Antibody mutations at an arginine-rich site on an OsmC-like protein

Arginine presents a binder with two kinds of chemistry: a positively charged tip and a hydrocarbon stem. This mostly helical site on an OsmC-like protein from Actinomycetaceae is rich in arginines, with acidic and small nonpolar residues among them, so an antibody Fv must reconcile charge with packing.

Target sequence: MAQLSARRIGHLHFTAVNDRGASVEIGKGPEQFTPGELMQLAVAGCQALSADSRFEQALGEDYHATFTVSADANREENRFTAFHTALEVEFADMPEEARAALLGRVDRAIERACTVGRTLDHPAPHNLEIRDAAGN

Starting Fv: VH: QVQLVQSGAEVKKPGASVKVSCKGSGYTFTDSYIHWVRQAPGQRLEWIGEIRPGDGKADYNQKFKGRVTLTVDISASTAYMELSSLRSEDTAVYYCARERTGKGYFLDIWGQGTLVTVSS VL: DVVMTQSPLSLPVTPGEPASISCRSSQYLLDDLLGIPFNWYLQKPGQSPQLLIYGASKRASGVPDRFSGSGSGTDFTLKISRVEAEDVGVYYCMQAEQVPFTFGQGTKVEIK

This is the structural model for those sequences.
Amino acid sequence: MAQLSARRIGHLHFTAVNDRGASVEIGKGPEQFTPGELMQLAVAGCQALSADSRFEQALGEDYHATFTVSADANREENRFTAFHTALEVEFADMPEEARAALLGRVDRAIERACTVGRTLDHPAPHNLEIRDAAGN
Amino acid sequence: QVQLVQSGAEVKKPGASVKVSCKGSGYTFTDSYIHWVRQAPGQRLEWIGEIRPGDGKADYNQKFKGRVTLTVDISASTAYMELSSLRSEDTAVYYCARERTGKGYFLDIWGQGTLVTVSS
Amino acid sequence: DVVMTQSPLSLPVTPGEPASISCRSSQYLLDDLLGIPFNWYLQKPGQSPQLLIYGASKRASGVPDRFSGSGSGTDFTLKISRVEAEDVGVYYCMQAEQVPFTFGQGTKVEIK
């Protein structure tokens, strides 16, 4: 159930699916996300989803928000060194004091709920096993 | 086993300060928040504040603003609560309690409590 | 501050009988990815509080299944299906939606 899968479609292109009917194209070409882009979206998406319930409650079911995300990189070491998310929310006529209180509650919720952020804060091992699909 | 062990009872005069320690063991100290809660005799539980050990960020009940300071010593896996300008109404049992990050909004392990008595 | 109001404040019980405690929050408590920020604690005589129920309805580790929680929004209930002698003590509800986090007045459960 929790396992994700992907099929190679062609040169540097995999289509990944989950068990809920969603798919994403992995690669460097048109209409594809690179692994680095997916990592950035995972970080920012986790933050936005962790915040969502409180913004929805405070601003309405149809509240408007967008995010952008970028990353700093150490190119010599071929790794990301920081992620930067900007979550832009339409607060309408919310008084400044009410907005500050809401943002405090949102910040506490993100700190507690975001698995992706917590994973980045602690080393997690990763490995790869390559097998013959035919059992040979 | 997961434990929070607090320092012993204190007797103080009005105007003094008290510093209560809370040592965590059996878990990774920086994977949680430490909360402080007090209970005056015959009264309900009252939240004082919380601290995130990883970076020392604290939030406080405004009722105690200017009188309470929460700190941590990560190397000793110990949190501290210091309450200054003590008054007789500060007589209470002071508890520390753990909130595991990412598991919900609850305090799953409590220290044994530290009685602080403020009398002239 | 969010006010948590418990009812009843005193609850004498006969062992083997059910018990029910209600708690009302002055503000809506939101359900999010980590659940509802509402908990029940039991403080047995002479002891520290212990967690019984979190997320309004989830039992903490080691808590017997005779304890159950329900509710959402502003109205919450703790039930004990068959009270036992070791269940005596003071039961507190707590909200963790907004700082300062606040507790109810407590419900003292004792044997008749």

All structures and outcomes here are computed by a model, not measured. Antibody residues are marked VH or VL, target residues have no prefix, and numbering is sequential along each chain. Each mutant is made from and compared with the working design, the best so far.

What does VH Y105R with VL L34I do to the starting Fv? It gives a poorer predicted binder. Originally, VH Y105 in CDR-H3 rests against R112, and VL L34 in CDR-L1 against R112 and A113. The mutant cannot be placed reliably, so repulsion between the new arginine and R112 is only a possible cause.

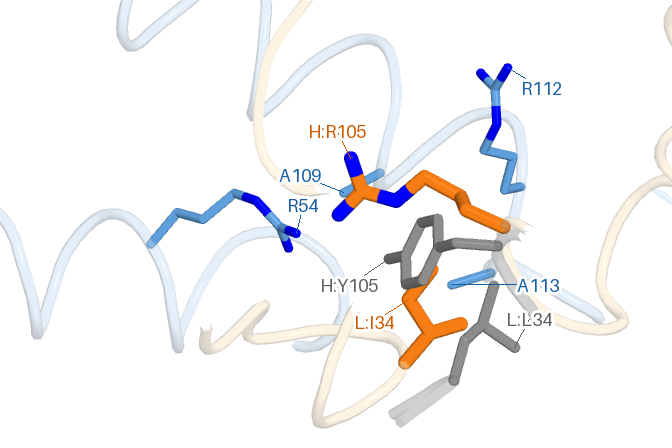
VH Y105R and VL L34I overlaid on the earlier pose near R112 and A113, with old side chains gray, new ones orange and target residues blue. These views use one predicted model apiece and draw its polar contacts as dashes; the description keeps to bonds found in a majority of the models.

How does VH E50W with VL E97Q fare? It scores below the starting design. VH E50 in CDR-H2 forms a salt bridge with R112, as VL E97 in CDR-L3 does with R54 and R105. The mutant's binding geometry is uncertain, but neither neutral replacement can supply that charge pairing.

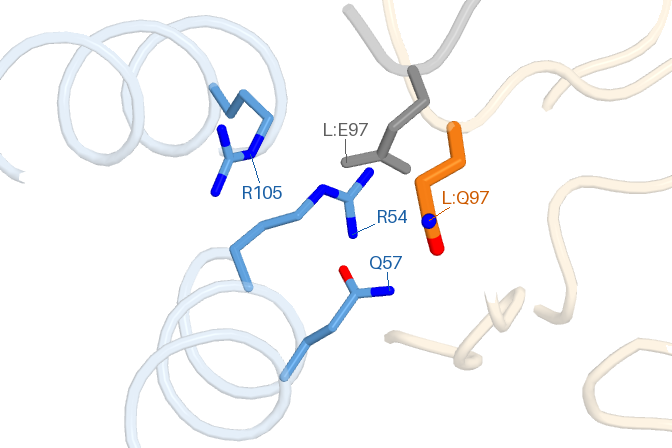
VL E97Q with R54, Q57 and R105.

What follows from VH T101Y with VL L33E? The pair comes out far ahead in the prediction and becomes the working design. In CDR-H3, tyrosine keeps threonine's contact with R118, perhaps offering it a broader surface. In CDR-L1, VL residue 33 shifts from L49 to A113. VL Q98 gains a hydrogen bond to R105, while VH G102 loses its backbone bond to R112. Neither mutation can be credited alone.

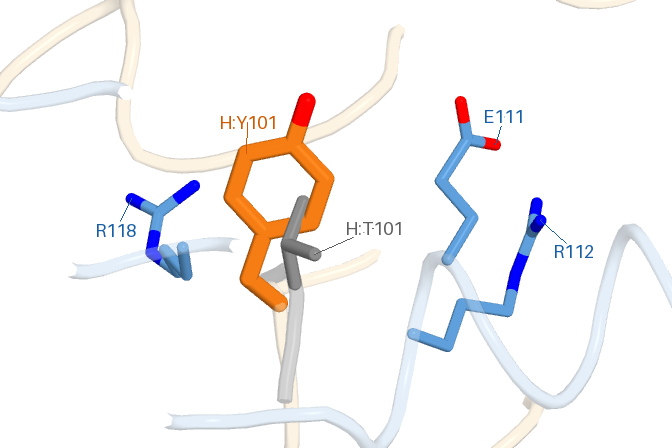
VH T101Y with E111, R112 and R118.

Is VH R52G with VL F101A more or less likely to bind? Much less, by the model, which finds no dependable pose. VH R52 in CDR-H2 lies against E111 and pairs with its charge, and glycine can do neither. VL F101 in CDR-L3 only grazes R108 before its replacement.

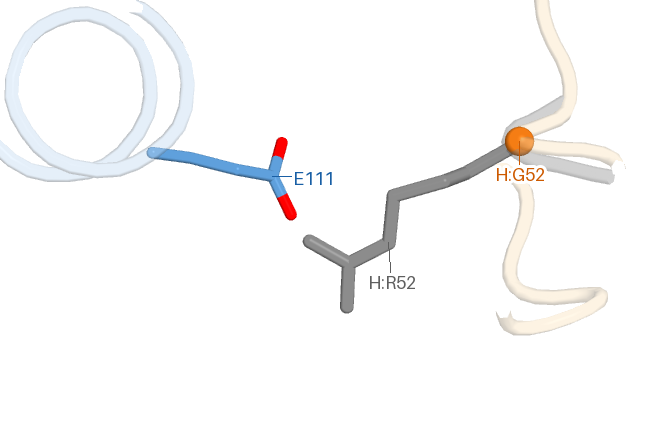
VH R52G overlaid on the earlier pose beside E111.

What about VH R52Q with VL L34G? This mutant is expected to reduce affinity sharply, and its placement is unresolved. Glutamine is polar but cannot form the salt bridge to E111, and glycine removes the side chain covering R112 and A113. Either loss could matter.

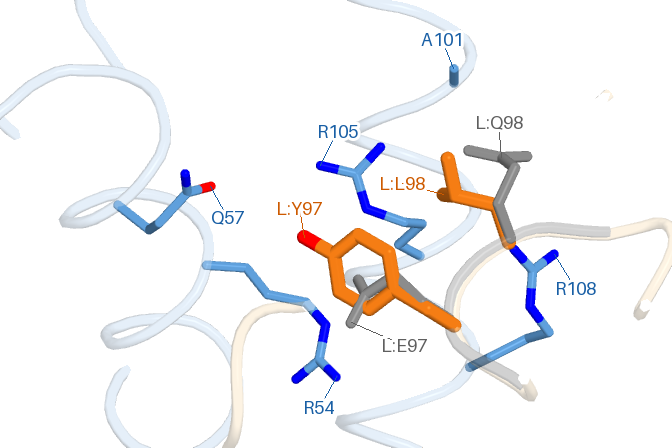
VH R52Q overlaid on the earlier pose beside E111.

Where does VL E97Y/Q98L rank? It scores far below the working design. These CDR-L3 neighbors hold R105 through a salt bridge and a hydrogen bond, and the glutamate also pairs with R54. No trustworthy pose emerges, but tyrosine and leucine plausibly suit this positive patch less well.

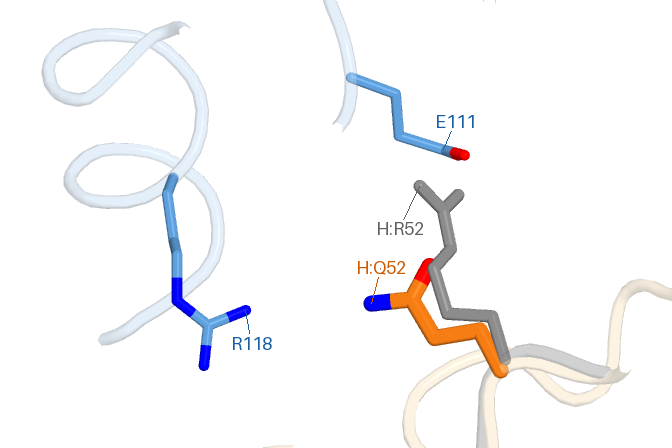
VL E97Y/Q98L overlaid on the earlier pose near R54 and R105.

How does VH Y33F with VL F101D compare? It is a better predicted binder, and both mutations are carried forward. In CDR-H1, phenylalanine gives up the hydrogen bond to E111 but still sits against E111 and R112. Aspartate turns a glancing contact with R108 into a salt bridge, which may outweigh that loss. VL A96 gains a backbone hydrogen bond to R108 and VL Q27 meets R105, while VH K57 loses its salt bridge to D107.

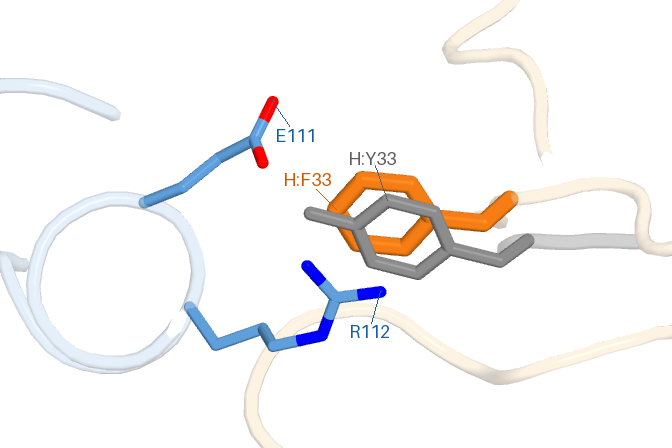
VH Y33F with E111 and R112.

What happens with VH Y105Q and VL Q98Y? The mutant comes out behind in the prediction. Glutamine stays against R112 and adds a hydrogen bond, while the new VL tyrosine touches R105 without the former one. VL Q27 leaves R105 and VL Y28 leaves Q57. These losses, or that of the VH ring, may outweigh the added bond.

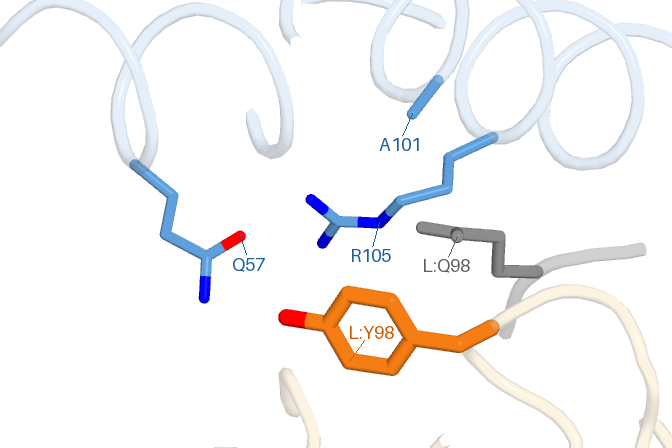
VL Q98Y with Q57, A101 and R105.

Which way does VH E50W/Y101Q move the prediction? It falls far behind, with no reliable pose. In the working design, VH E50 pairs with both R108 and R112, and VH Y101 lies against R118. Lost charge, added bulk at VH 50 and the missing ring at VH 101 could all contribute.

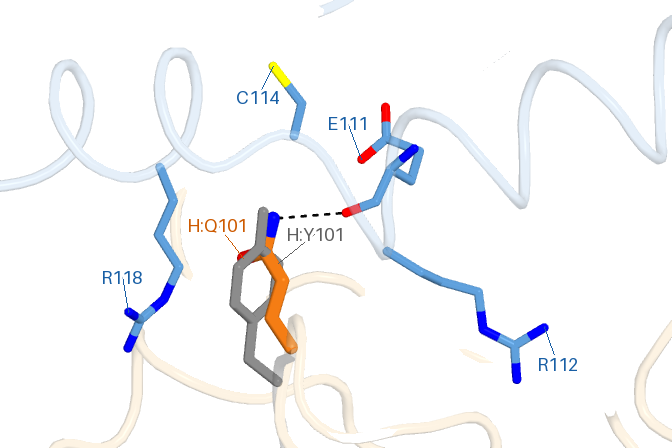
VH Y101Q with R112, C114 and R118.

What is the effect of VL Y28F/E97Y? It is expected to reduce affinity greatly. In CDR-L1, phenylalanine does not maintain tyrosine's contact with Q57. VL Y97 lies against R54 and R105 and hydrogen-bonds to the latter, but the salt bridges are gone. Despite new CDR-L1 backbone bonds to R54, this patch seems to favor a charged partner.

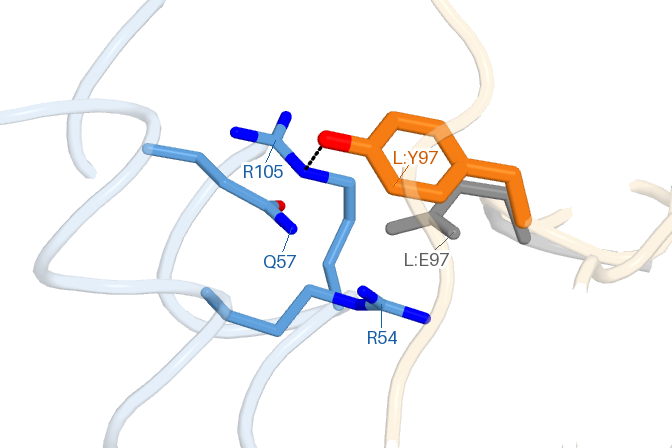
VL E97Y with R54, Q57 and R105.

How does VH D31Y with VL L34G perform? It is a much poorer predicted binder. The CDR-H1 residue trades a salt bridge with R118 for contact with H122, while glycine loses leucine's hold on R112 and A113. The new aromatic contact apparently cannot make up the difference.

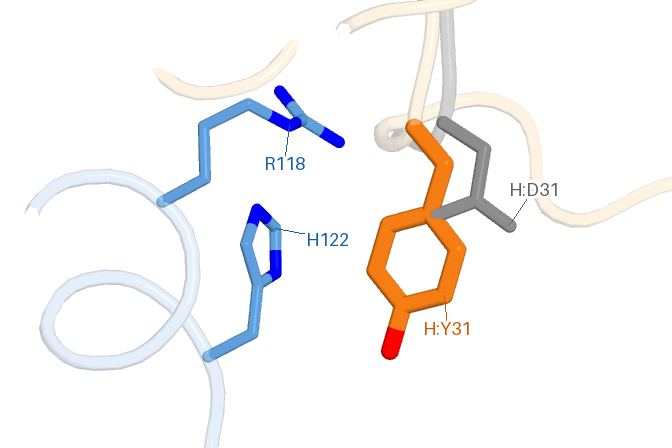
VH D31Y with R118 and H122.

What comes of VL Y28P/D32P? By the model, it is far less likely to bind. Neither proline engages the target steadily, so the Q57 contact and the salt bridge from VL D32 to R54 disappear. VL L30 also leaves S53, suggesting that proline's restricted backbone may reshape CDR-L1.

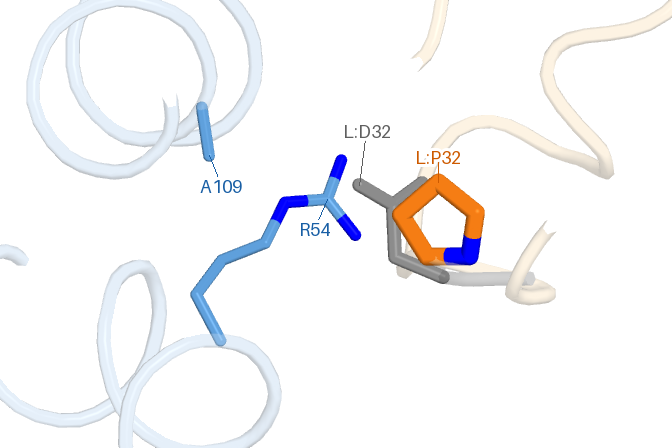
VL D32P with R54 and A109.

Does VH D59Y/Y101I score above or below the working design? It scores below. In CDR-H2, tyrosine removes a negative charge near E111, hydrogen-bonds to D107 and leans on R108, all seemingly helpful. Isoleucine still touches R118. However, VH D31 loses its salt bridge to R118, and VH F33 and VH R52 no longer pack against E111, so wider losses may outweigh local gains.

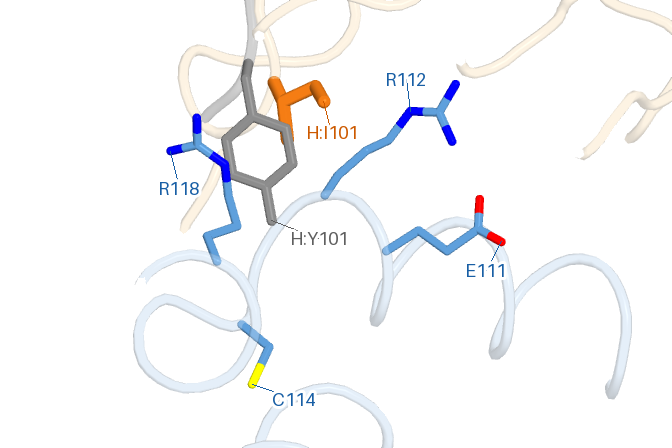
VH Y101I with E111, R112 and R118.

What does VH Y105T with VL L34H yield? A poorer predicted binder results. The short threonine hardly reaches R112, and histidine keeps leucine's contact with A113 but not with R112. Thinner packing around that arginine is a likely explanation.

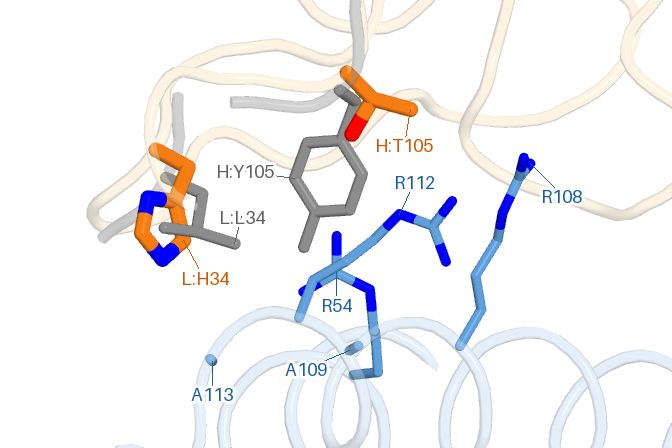
VL L34H and VH Y105T with R108, R112 and A113.

How is VH F33A/Y101E expected to affect affinity? The model predicts a large reduction. Alanine loses the ring's contacts with E111 and R112, and VL Y28 leaves Q57. Glutamate stays against R118 and adds a salt bridge, but that pairing appears insufficient to offset removing both rings.

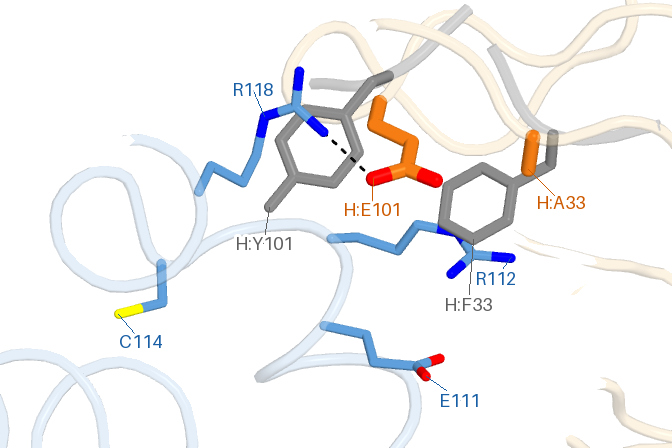
VH F33A/Y101E with E111, R112 and R118.

Where does VH R52K with VL L30V stand? It scores above the working design and replaces it. Lysine preserves the packing and salt bridge with E111, and the smaller valine in CDR-L1 still meets S53, R54 and Q57. VL Q98 loses its hydrogen bond to R105. These contacts do not explain the gain.

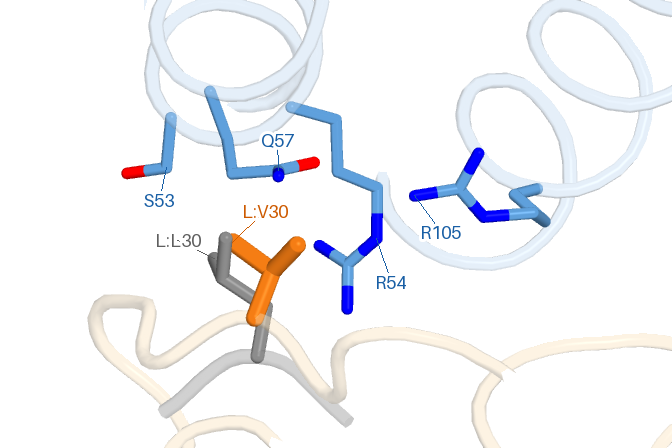
VL L30V with S53, R54 and Q57.

What results from VH T30D with VL V30W? The mutant comes out far behind in the prediction. In CDR-H1, a backbone hydrogen bond to R118 gives way to faint contact with R118 and H122. Tryptophan keeps Q57 but loses S53 and R54, and VL Y28 leaves Q57, so the large ring may fit poorly here.

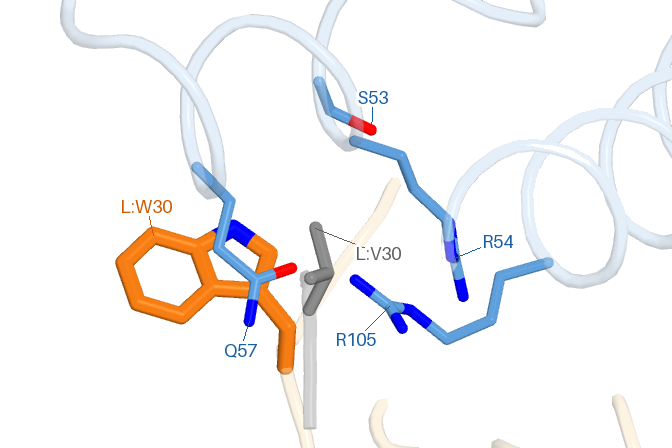
VL V30W with S53, R54 and Q57.

The best design overall carries VH Y33F/R52K/T101Y and VL L30V/L33E/F101D. It is a far better predicted binder than the start, with a confidently modelled interface.

Its sequence: VH: QVQLVQSGAEVKKPGASVKVSCKGSGYTFTDSFIHWVRQAPGQRLEWIGEIKPGDGKADYNQKFKGRVTLTVDISASTAYMELSSLRSEDTAVYYCARERYGKGYFLDIWGQGTLVTVSS VL: DVVMTQSPLSLPVTPGEPASISCRSSQYLVDDELGIPFNWYLQKPGQSPQLLIYGASKRASGVPDRFSGSGSGTDFTLKISRVEAEDVGVYYCMQAEQVPDTFGQGTKVEIK

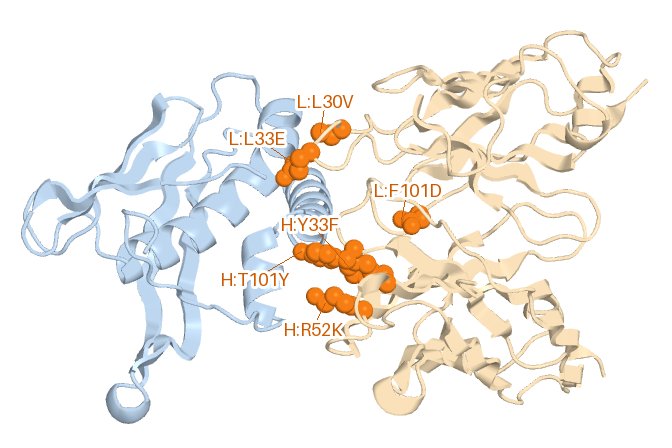
The whole final complex, with the target pale blue, the binder pale orange and side chains that differ from the start as orange spheres.

The predictions favor acidic side chains facing the target's arginines: VH D31 at R118, VH E50 at R108 and R112, VH E99 at R112, VL D32 at R54, VL E97 at R54 and R105, and VL D101 at R108. The acidic E111 takes positive partners, VH K52 and VH K57.

They also favor close packing around those charges. Aromatic rings at VH 33, VH 101 and VH 105 join VL L34 around R112, and VH Y101 also lies against R118 and hydrogen-bonds to the C114 backbone. Near Q57, the preferred combination is tyrosine at VL 28 and a compact aliphatic residue at VL 30.

Because the mutations come in pairs, each single-position preference is an inference. With that limit, the predictions argue against neutralizing the salt bridges, trimming the side chains around R112, putting glycine, proline or tryptophan at the tested CDR-L1 contacts, and accepting a new polar bond at the expense of existing packing.